# Antibody Fv designs against a bacterial cupin domain-containing protein

Target sequence: MTEHSADEYTTLDGSRVLELIRPEREGSRNLSLARAVIDAGRSTIRHRHRASEEVYYVLAGEGALEIGGAIEPVAPGDARLIPPGVEHRVTAIGAQPLVILCACSPPYRHDDTELTEPVRT

Starting Fv, numbered sequentially along each chain: VH: QVQLQESGPGLVKPSETLSLTCTVSGGSSGIYRWSWIRQPPGKGLEWIGYIFNGENTKYNPSLKSRVTISVDTAKNQFSLNLNSVTAADTAVYYCARKSYSLLYERVDYYGIEVWGQGTPVTVSS VL: DIVMTQSPLSLPVTPGEPASMSCRSSQSLLSSAGKNWLDWYLQKPGQSPQLLIYLATNLASGVSDRFSGSGSGTNFTLKISRVEAEDVGVYYCMQSFQNSYTFGPGTKVDIK

The two are predicted to dock like this:
Amino acid sequence: MTEHSADEYTTLDGSRVLELIRPEREGSRNLSLARAVIDAGRSTIRHRHRASEEVYYVLAGEGALEIGGAIEPVAPGDARLIPPGVEHRVTAIGAQPLVILCACSPPYRHDDTELTEPVRT
Amino acid sequence: QVQLQESGPGLVKPSETLSLTCTVSGGSSGIYRWSWIRQPPGKGLEWIGYIFNGENTKYNPSLKSRVTISVDTAKNQFSLNLNSVTAADTAVYYCARKSYSLLYERVDYYGIEVWGQGTPVTVSS
Amino acid sequence: DIVMTQSPLSLPVTPGEPASMSCRSSQSLLSSAGKNWLDWYLQKPGQSPQLLIYLATNLASGVSDRFSGSGSGTNFTLKISRVEAEDVGVYYCMQSFQNSYTFGPGTKVDIK
Repeated sequence: MTEHSADEYTTLDGSRVLELIRPEREGSRNLSLARAVIDAGRSTIRHRHRASEEVYYVLAGEGALEIGGAIEPVAPGDARLIPPGVEHRVTAIGAQPLVILCACSPPYRHDDTELTEPVRT
Repeated sequence: QVQLQESGPGLVKPSETLSLTCTVSGGSSGIYRWSWIRQPPGKGLEWIGYIFNGENTKYNPSLKSRVTISVDTAKNQFSLNLNSVTAADTAVYYCARKSYSLLYERVDYYGIEVWGQGTPVTVSS
Repeated sequence: DIVMTQSPLSLPVTPGEPASMSCRSSQSLLSSAGKNWLDWYLQKPGQSPQLLIYLATNLASGVSDRFSGSGSGTNFTLKISRVEAEDVGVYYCMQSFQNSYTFGPGTKVDIK
């Protein structure tokens, strides 16, 4: 993992993402794993995945997770399942960033992802 | 509409544990940090700690080794335990709630908007 | 730990006149998202503290617009445009940039 962790990128939803496990590099068959950092006081862009279910696991920080119209607090050690087709958005609460692991099964794909609010700067 | 009320003994002996409870009435669902704050006689405010999402706690580093904050959701209460008290722990103790507003494309953070009335605690032999 | 200081510690005022007080932090309270994590509270005699200003500049609900907050980073100011007798009390700033919050020592406002 360490020698493959060099690339972090900013997503369309504004979070910074480091891909950790993906089919084309680490050879996973049925899942992908990434670490996302949401800067303090910011939110991801609301979106959904058509085919993939997603798990968020909180590594650090405190957050508010919108899933299908409900809003729930999340804190380190929490895990949340996001079913396929369900709109979701996560917000970093307070002055510290929110750091999450994001697992997708089937593996994450851009063409499986639909933004459900306008992109903002 | 939301109200917070502290309860517990007003007198605690040195070396014992101070135990206070905050009862929450009214209010609505939301994202909250539930805090304890104290004020020694004639002195300023000192934040003790908060609890978030039932189990995630943060404590004032100067008190961290002696303090525990916990939640009893069935009773709509959160509590403070402060171990091994001394006269320096004599203060008025407040419970308080810090809230967030989540609107469309922004987060708004309202500070500590709701405070209890405060309960005086004296540590004395 | 972030150290908070306030000046002056005692501020005598005359009703009808403006008043101003400052708060300084040992570290910047400005987050990468452009928010200053600094609140102002008023504790009137015999009462619990009440929120006046959050995030340095935002007036809390139900608070008179005679109060205003300004500043960024490490220096913050609270102003009262026209002091009233009910403004007497101790004004505290508080940083919430860290999850371990810190209050300043307070500015005591009294009528001359």

All structures and outcomes here are computed predictions, and none comes from an experiment.

## Light-chain F97V

Predicted affinity rises with light-chain F97V, which becomes the running best. In CDR-L3, valine gives up the ring's packing against target A95 but keeps the backbone hydrogen bond to target Q96. Heavy-chain L102 also gains contact with target A64, so the smaller residue may let the Fv settle better.

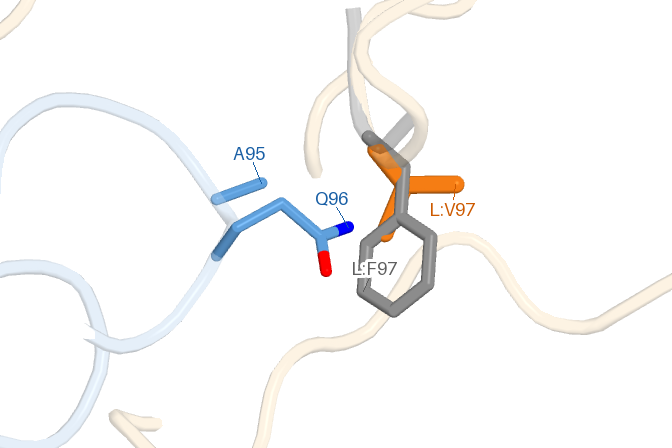
Light-chain F97V beside target A95 and Q96, with the old side chain gray, the new one orange and target residues blue. In every panel, a dashed line is a polar contact in that particular model; only those that persist from model to model count as bonds in the text.

## Heavy-chain R33F + E105D

Heavy-chain R33F + E105D comes out far behind in the prediction. In the running best, R33 in CDR-H1 forms a salt bridge with target E62, and E105 in CDR-H3 forms one with target R120. Phenylalanine removes a charge and aspartate shortens the reach of another. The variant cannot be placed reliably, and either edit could be responsible.

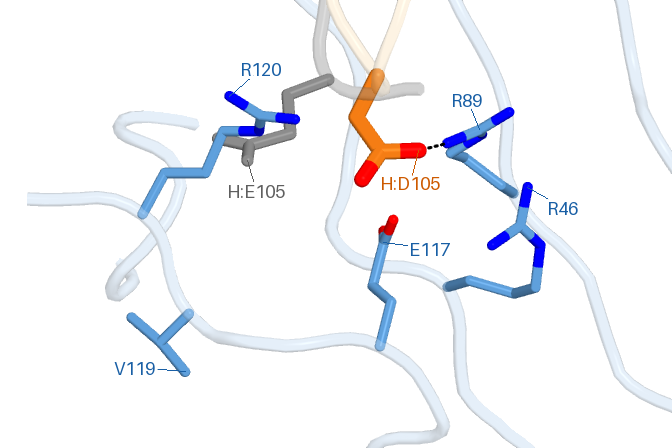
Heavy-chain E105D with target R46, R89, E117, V119 and R120.

## Heavy-chain Y100N + light-chain A33L

Predicted affinity falls sharply for heavy-chain Y100N + light-chain A33L. Y100 in CDR-H3 lies against target I93 and G94, while A33 in CDR-L1 grazes target A40. Lost aromatic packing or added bulk could explain the result, but the modelled complex is too uncertain to tell.

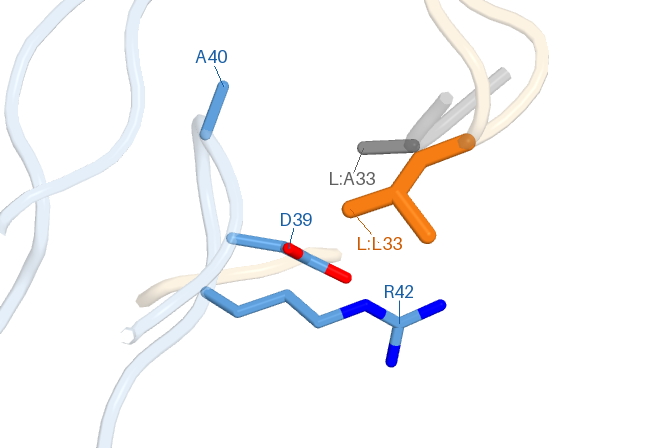
Light-chain A33L laid onto the earlier design's pose, near target D39, A40 and R42.

## Heavy-chain Y50K + L103H

With heavy-chain Y50K + L103H, predicted affinity drops steeply. Y50 in CDR-H2 both rests against target E62 and hydrogen-bonds to it, whereas L103 in CDR-H3 has no consistent contact. Lysine complements the glutamate's charge but lacks the ring's shape. No dependable binding mode emerges, and the two effects cannot be separated.

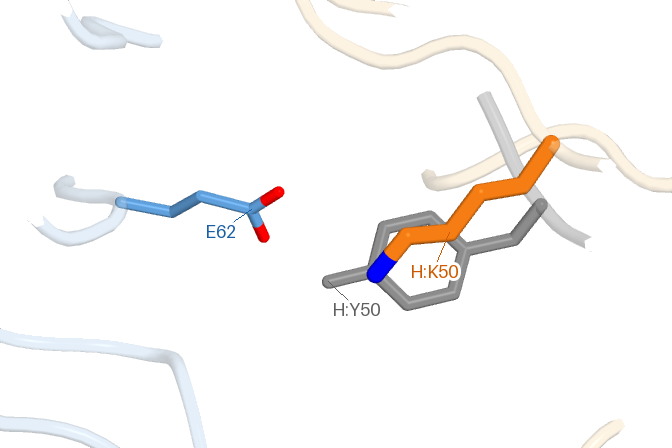
Heavy-chain Y50K beside target E62.

## Heavy-chain E105K + light-chain V97M

Heavy-chain E105K + light-chain V97M leaves predicted affinity about level. Lysine trades the salt bridge to target R120 for glancing contacts with target R89, E117, P118 and R120, suggesting that this bridge is dispensable. Methionine keeps the bond to target Q96, which is made by the backbone.

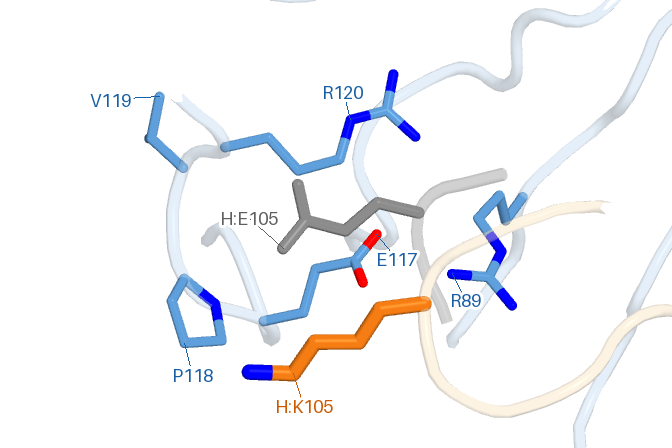
Heavy-chain E105K among target R89, E117, P118, V119 and R120.

## Light-chain A33Q

Light-chain A33Q alone puts the design far behind in the prediction. Alanine only brushes target A40, and with glutamine the model finds no trustworthy arrangement. Taken with the earlier leucine variant, this suggests little room for a larger side chain, polar or not.

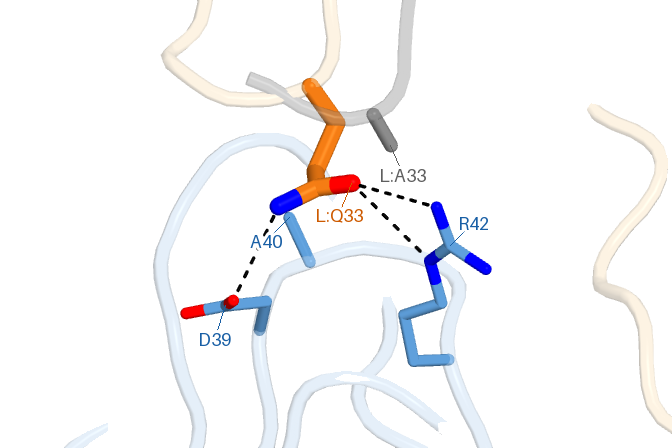
Light-chain A33Q near target D39, A40 and R42.

## Heavy-chain Y100H + L102W

A large fall in predicted affinity follows heavy-chain Y100H + L102W. In the running best, Y100 covers target I93 and G94, and L102 nestles against target A64, I71 and T91. Histidine is less hydrophobic and tryptophan may overfill the leucine's site, although the uncertain pose confirms neither explanation.

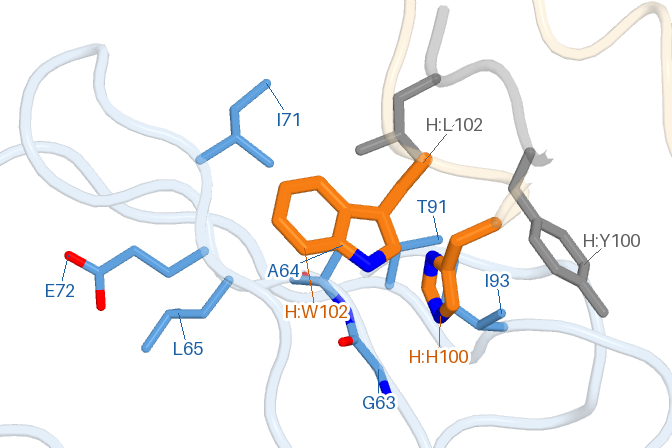
Heavy-chain Y100H + L102W laid onto the earlier design's pose, near target A64, I71, T91 and I93.

## Heavy-chain Y100F + Y104E

Heavy-chain Y100F + Y104E comes out ahead in the prediction, and both CDR-H3 edits join the running best. Phenylalanine stays against target I93 but loses contact with G94. Glutamate preserves the backbone hydrogen bond to target R89, and its charge may suit the nearby arginines. No new contact explains the gain, and neither edit is tested alone.

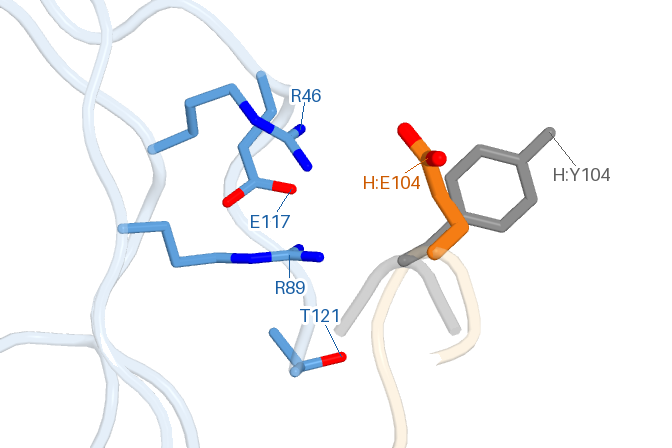
Heavy-chain Y104E with target R46, R89, E117 and T121.

## Heavy-chain N56I

Predicted affinity falls with heavy-chain N56I. In CDR-H2, isoleucine still touches target A75 but cannot reproduce asparagine's hydrogen bond to target E62, the likely cause. Elsewhere, heavy-chain N53 loses its bond to the backbone of target P73, and heavy-chain E105 stops packing against target R120.

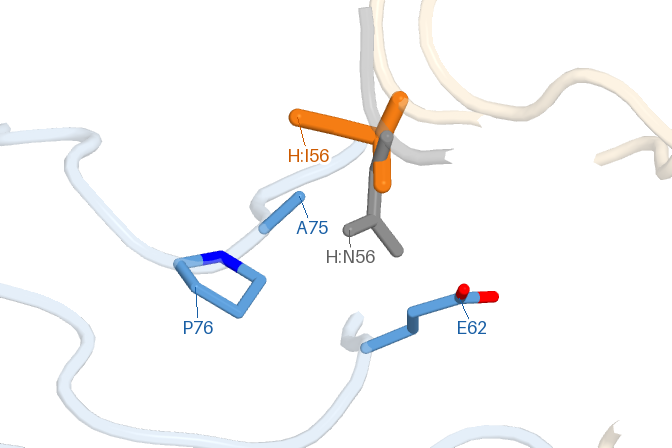
Heavy-chain N56I beside target E62, A75 and P76.

## Heavy-chain R106G + light-chain S31N

The pair heavy-chain R106G + light-chain S31N raises predicted affinity and becomes the running best. Neither original residue holds a lasting contact. Now the glycine backbone in CDR-H3 hydrogen-bonds to target S43, and the asparagine in CDR-L1 bonds to the backbone of target A95.

Heavy-chain L102 also reaches target E66, heavy-chain E105 forms a salt bridge with target R42, and heavy-chain V107 meets target G41, although heavy-chain I31 leaves target P73. Glycine's flexibility may let the loop lie closer, but either edit could supply the gain.

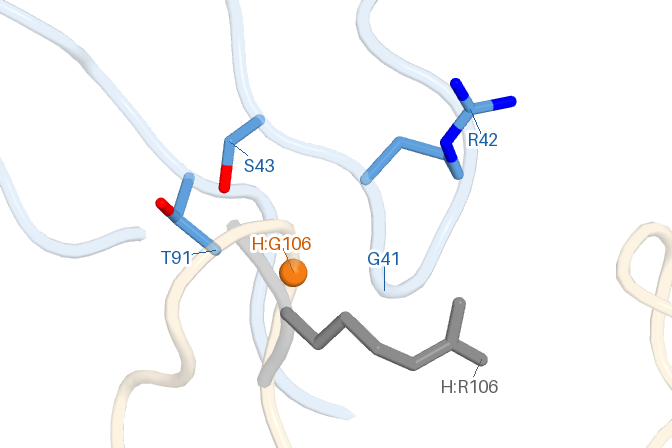
Heavy-chain R106G with target G41, R42, S43 and T91.

## Light-chain S32D

Light-chain S32D makes little difference to predicted affinity and is not kept. Neither serine nor aspartate engages the target consistently from this CDR-L1 position, so the added charge appears to have no partner.

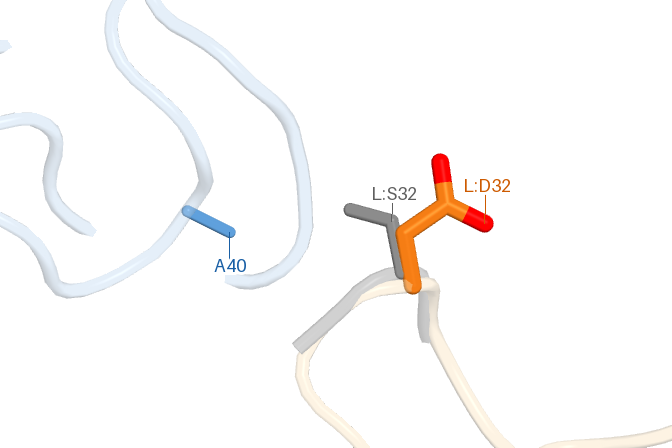
Light-chain S32D near target A40.

## Heavy-chain R33S + F100K

The prediction places heavy-chain R33S + F100K far behind. Serine abandons the salt bridge to target E62, while lysine forms its own and still touches target I93. Heavy-chain L103 and E104 lose their backbone bonds to target R89, and heavy-chain L102 leaves target E66. Moving the positive charge to CDR-H3 apparently fails to preserve that loop's fit.

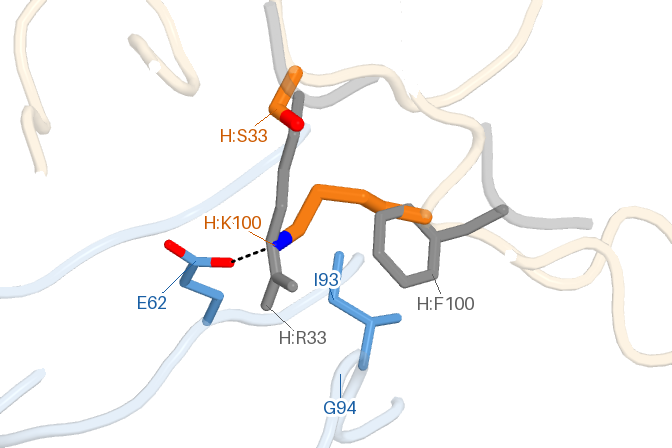
Heavy-chain R33S + F100K with target E62, I93 and G94.

## Heavy-chain E55N + N56H

Predicted affinity holds roughly steady with heavy-chain E55N + N56H, and the running best stands. Position 55, previously unengaged, gains a hydrogen bond to target D78. Histidine retains the bond to target E62 and packs against E62, A75 and P76. The added contacts bring no clear benefit, but the contrast with isoleucine suggests that position 56 needs a hydrogen-bond donor.

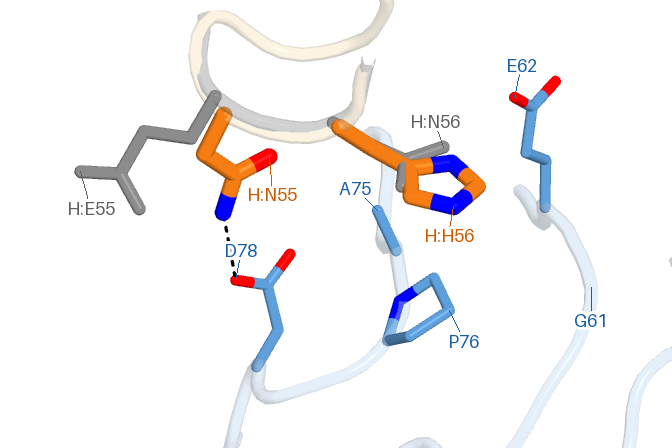
Heavy-chain E55N + N56H with target G61, E62, A75, P76 and D78.

## Heavy-chain R33F + G106F

For heavy-chain R33F + G106F, predicted affinity falls a long way. F33 packs against target E62 and I93 without the salt bridge, and F106 loses glycine's bond to target S43. Heavy-chain Y50, N53 and L102 also shed contacts. New ones, from heavy-chain I31 to target P73 and light-chain S32 to target D39, evidently do not compensate.

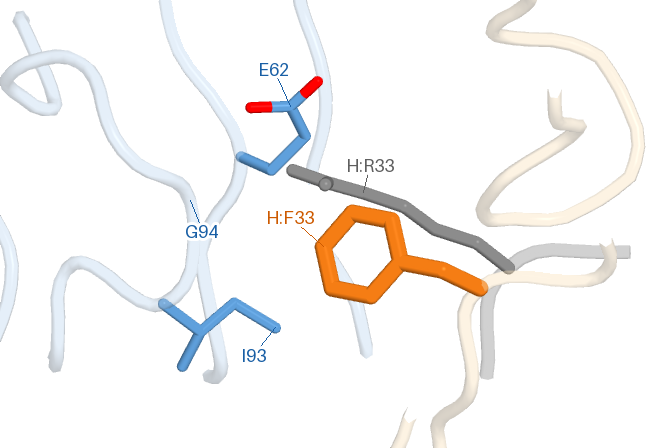
Heavy-chain R33F beside target E62, I93 and G94.

## Heavy-chain G106L + light-chain W37I

Heavy-chain G106L + light-chain W37I trails far behind in the prediction. Leucine merely skims target G41, losing the bond to target S43. In CDR-L1, isoleucine fails to reach target G94 and A95, which tryptophan covers. Links to target R89, R42 and A95 disappear elsewhere while contacts with target E72, P73 and A40 appear, suggesting a shifted fit that either edit could cause.

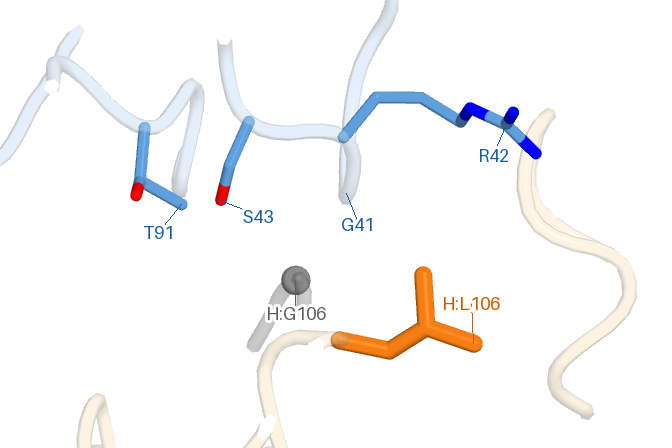
Heavy-chain G106L with target G41, R42, S43 and T91.

## Light-chain S32K + S96D

Light-chain S32K + S96D is essentially neutral in the prediction and is not kept. Position 32 remains unengaged, and position 96 in CDR-L3 touches target A95 only lightly as either serine or aspartate. Both seem peripheral enough to tolerate a charge.

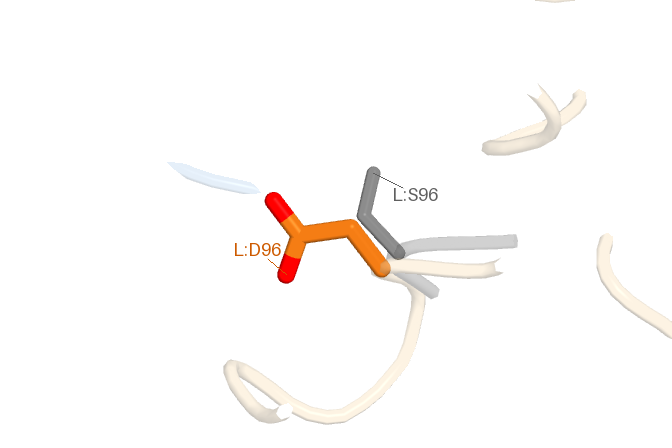
Light-chain S96D, with no target residue close enough to be drawn.

## The final design and what the target favors

The overall best carries heavy-chain Y100F + Y104E + R106G and light-chain S31N + F97V. It comes out far ahead of the start in the prediction, with a confidently modelled interface.

Final sequence: VH: QVQLQESGPGLVKPSETLSLTCTVSGGSSGIYRWSWIRQPPGKGLEWIGYIFNGENTKYNPSLKSRVTISVDTAKNQFSLNLNSVTAADTAVYYCARKSFSLLEEGVDYYGIEVWGQGTPVTVSS VL: DIVMTQSPLSLPVTPGEPASMSCRSSQSLLNSAGKNWLDWYLQKPGQSPQLLIYLATNLASGVSDRFSGSGSGTNFTLKISRVEAEDVGVYYCMQSVQNSYTFGPGTKVDIK

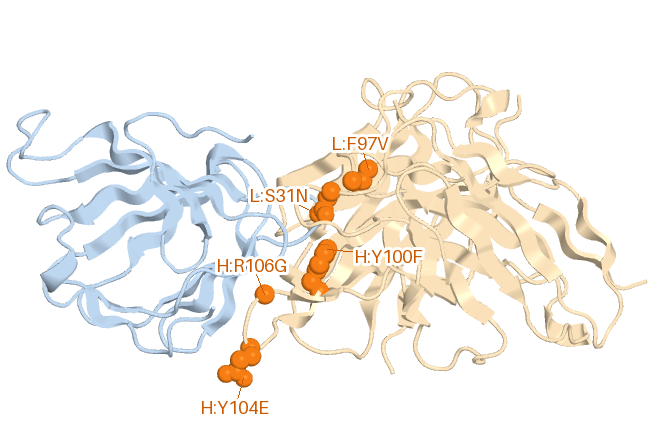
The final complex, with the target pale blue, the binder pale orange and side chains that differ from the start as orange spheres.

The predictions favor surrounding target E62 with a positive charge and hydrogen-bond donors: heavy-chain R33, Y50 and asparagine or histidine at 56. Beside them, heavy-chain F52 and N53 hold the target surface around P73, although neither is varied. Hydrophobic packing comes from heavy-chain F100 on target I93, heavy-chain L102 on target A64, I71 and T91, and light-chain W37 on target G94 and A95.

Backbone hydrogen bonds complete the modelled interface, linking heavy-chain L103 and E104 to target R89, heavy-chain G106 to target S43, and light-chain N31 and V97 to target A95 and Q96. Glycine appears to suit heavy-chain 106, and a non-aromatic side chain light-chain 97.

The predictions most directly discourage glutamine at light-chain 33 and isoleucine at heavy-chain 56. Paired edits also argue against replacing heavy-chain R33 or Y50 or light-chain W37, putting asparagine, histidine or lysine at heavy-chain 100, and enlarging heavy-chain L102 or G106. Charges at light-chain 32 and 96 offer no predicted advantage.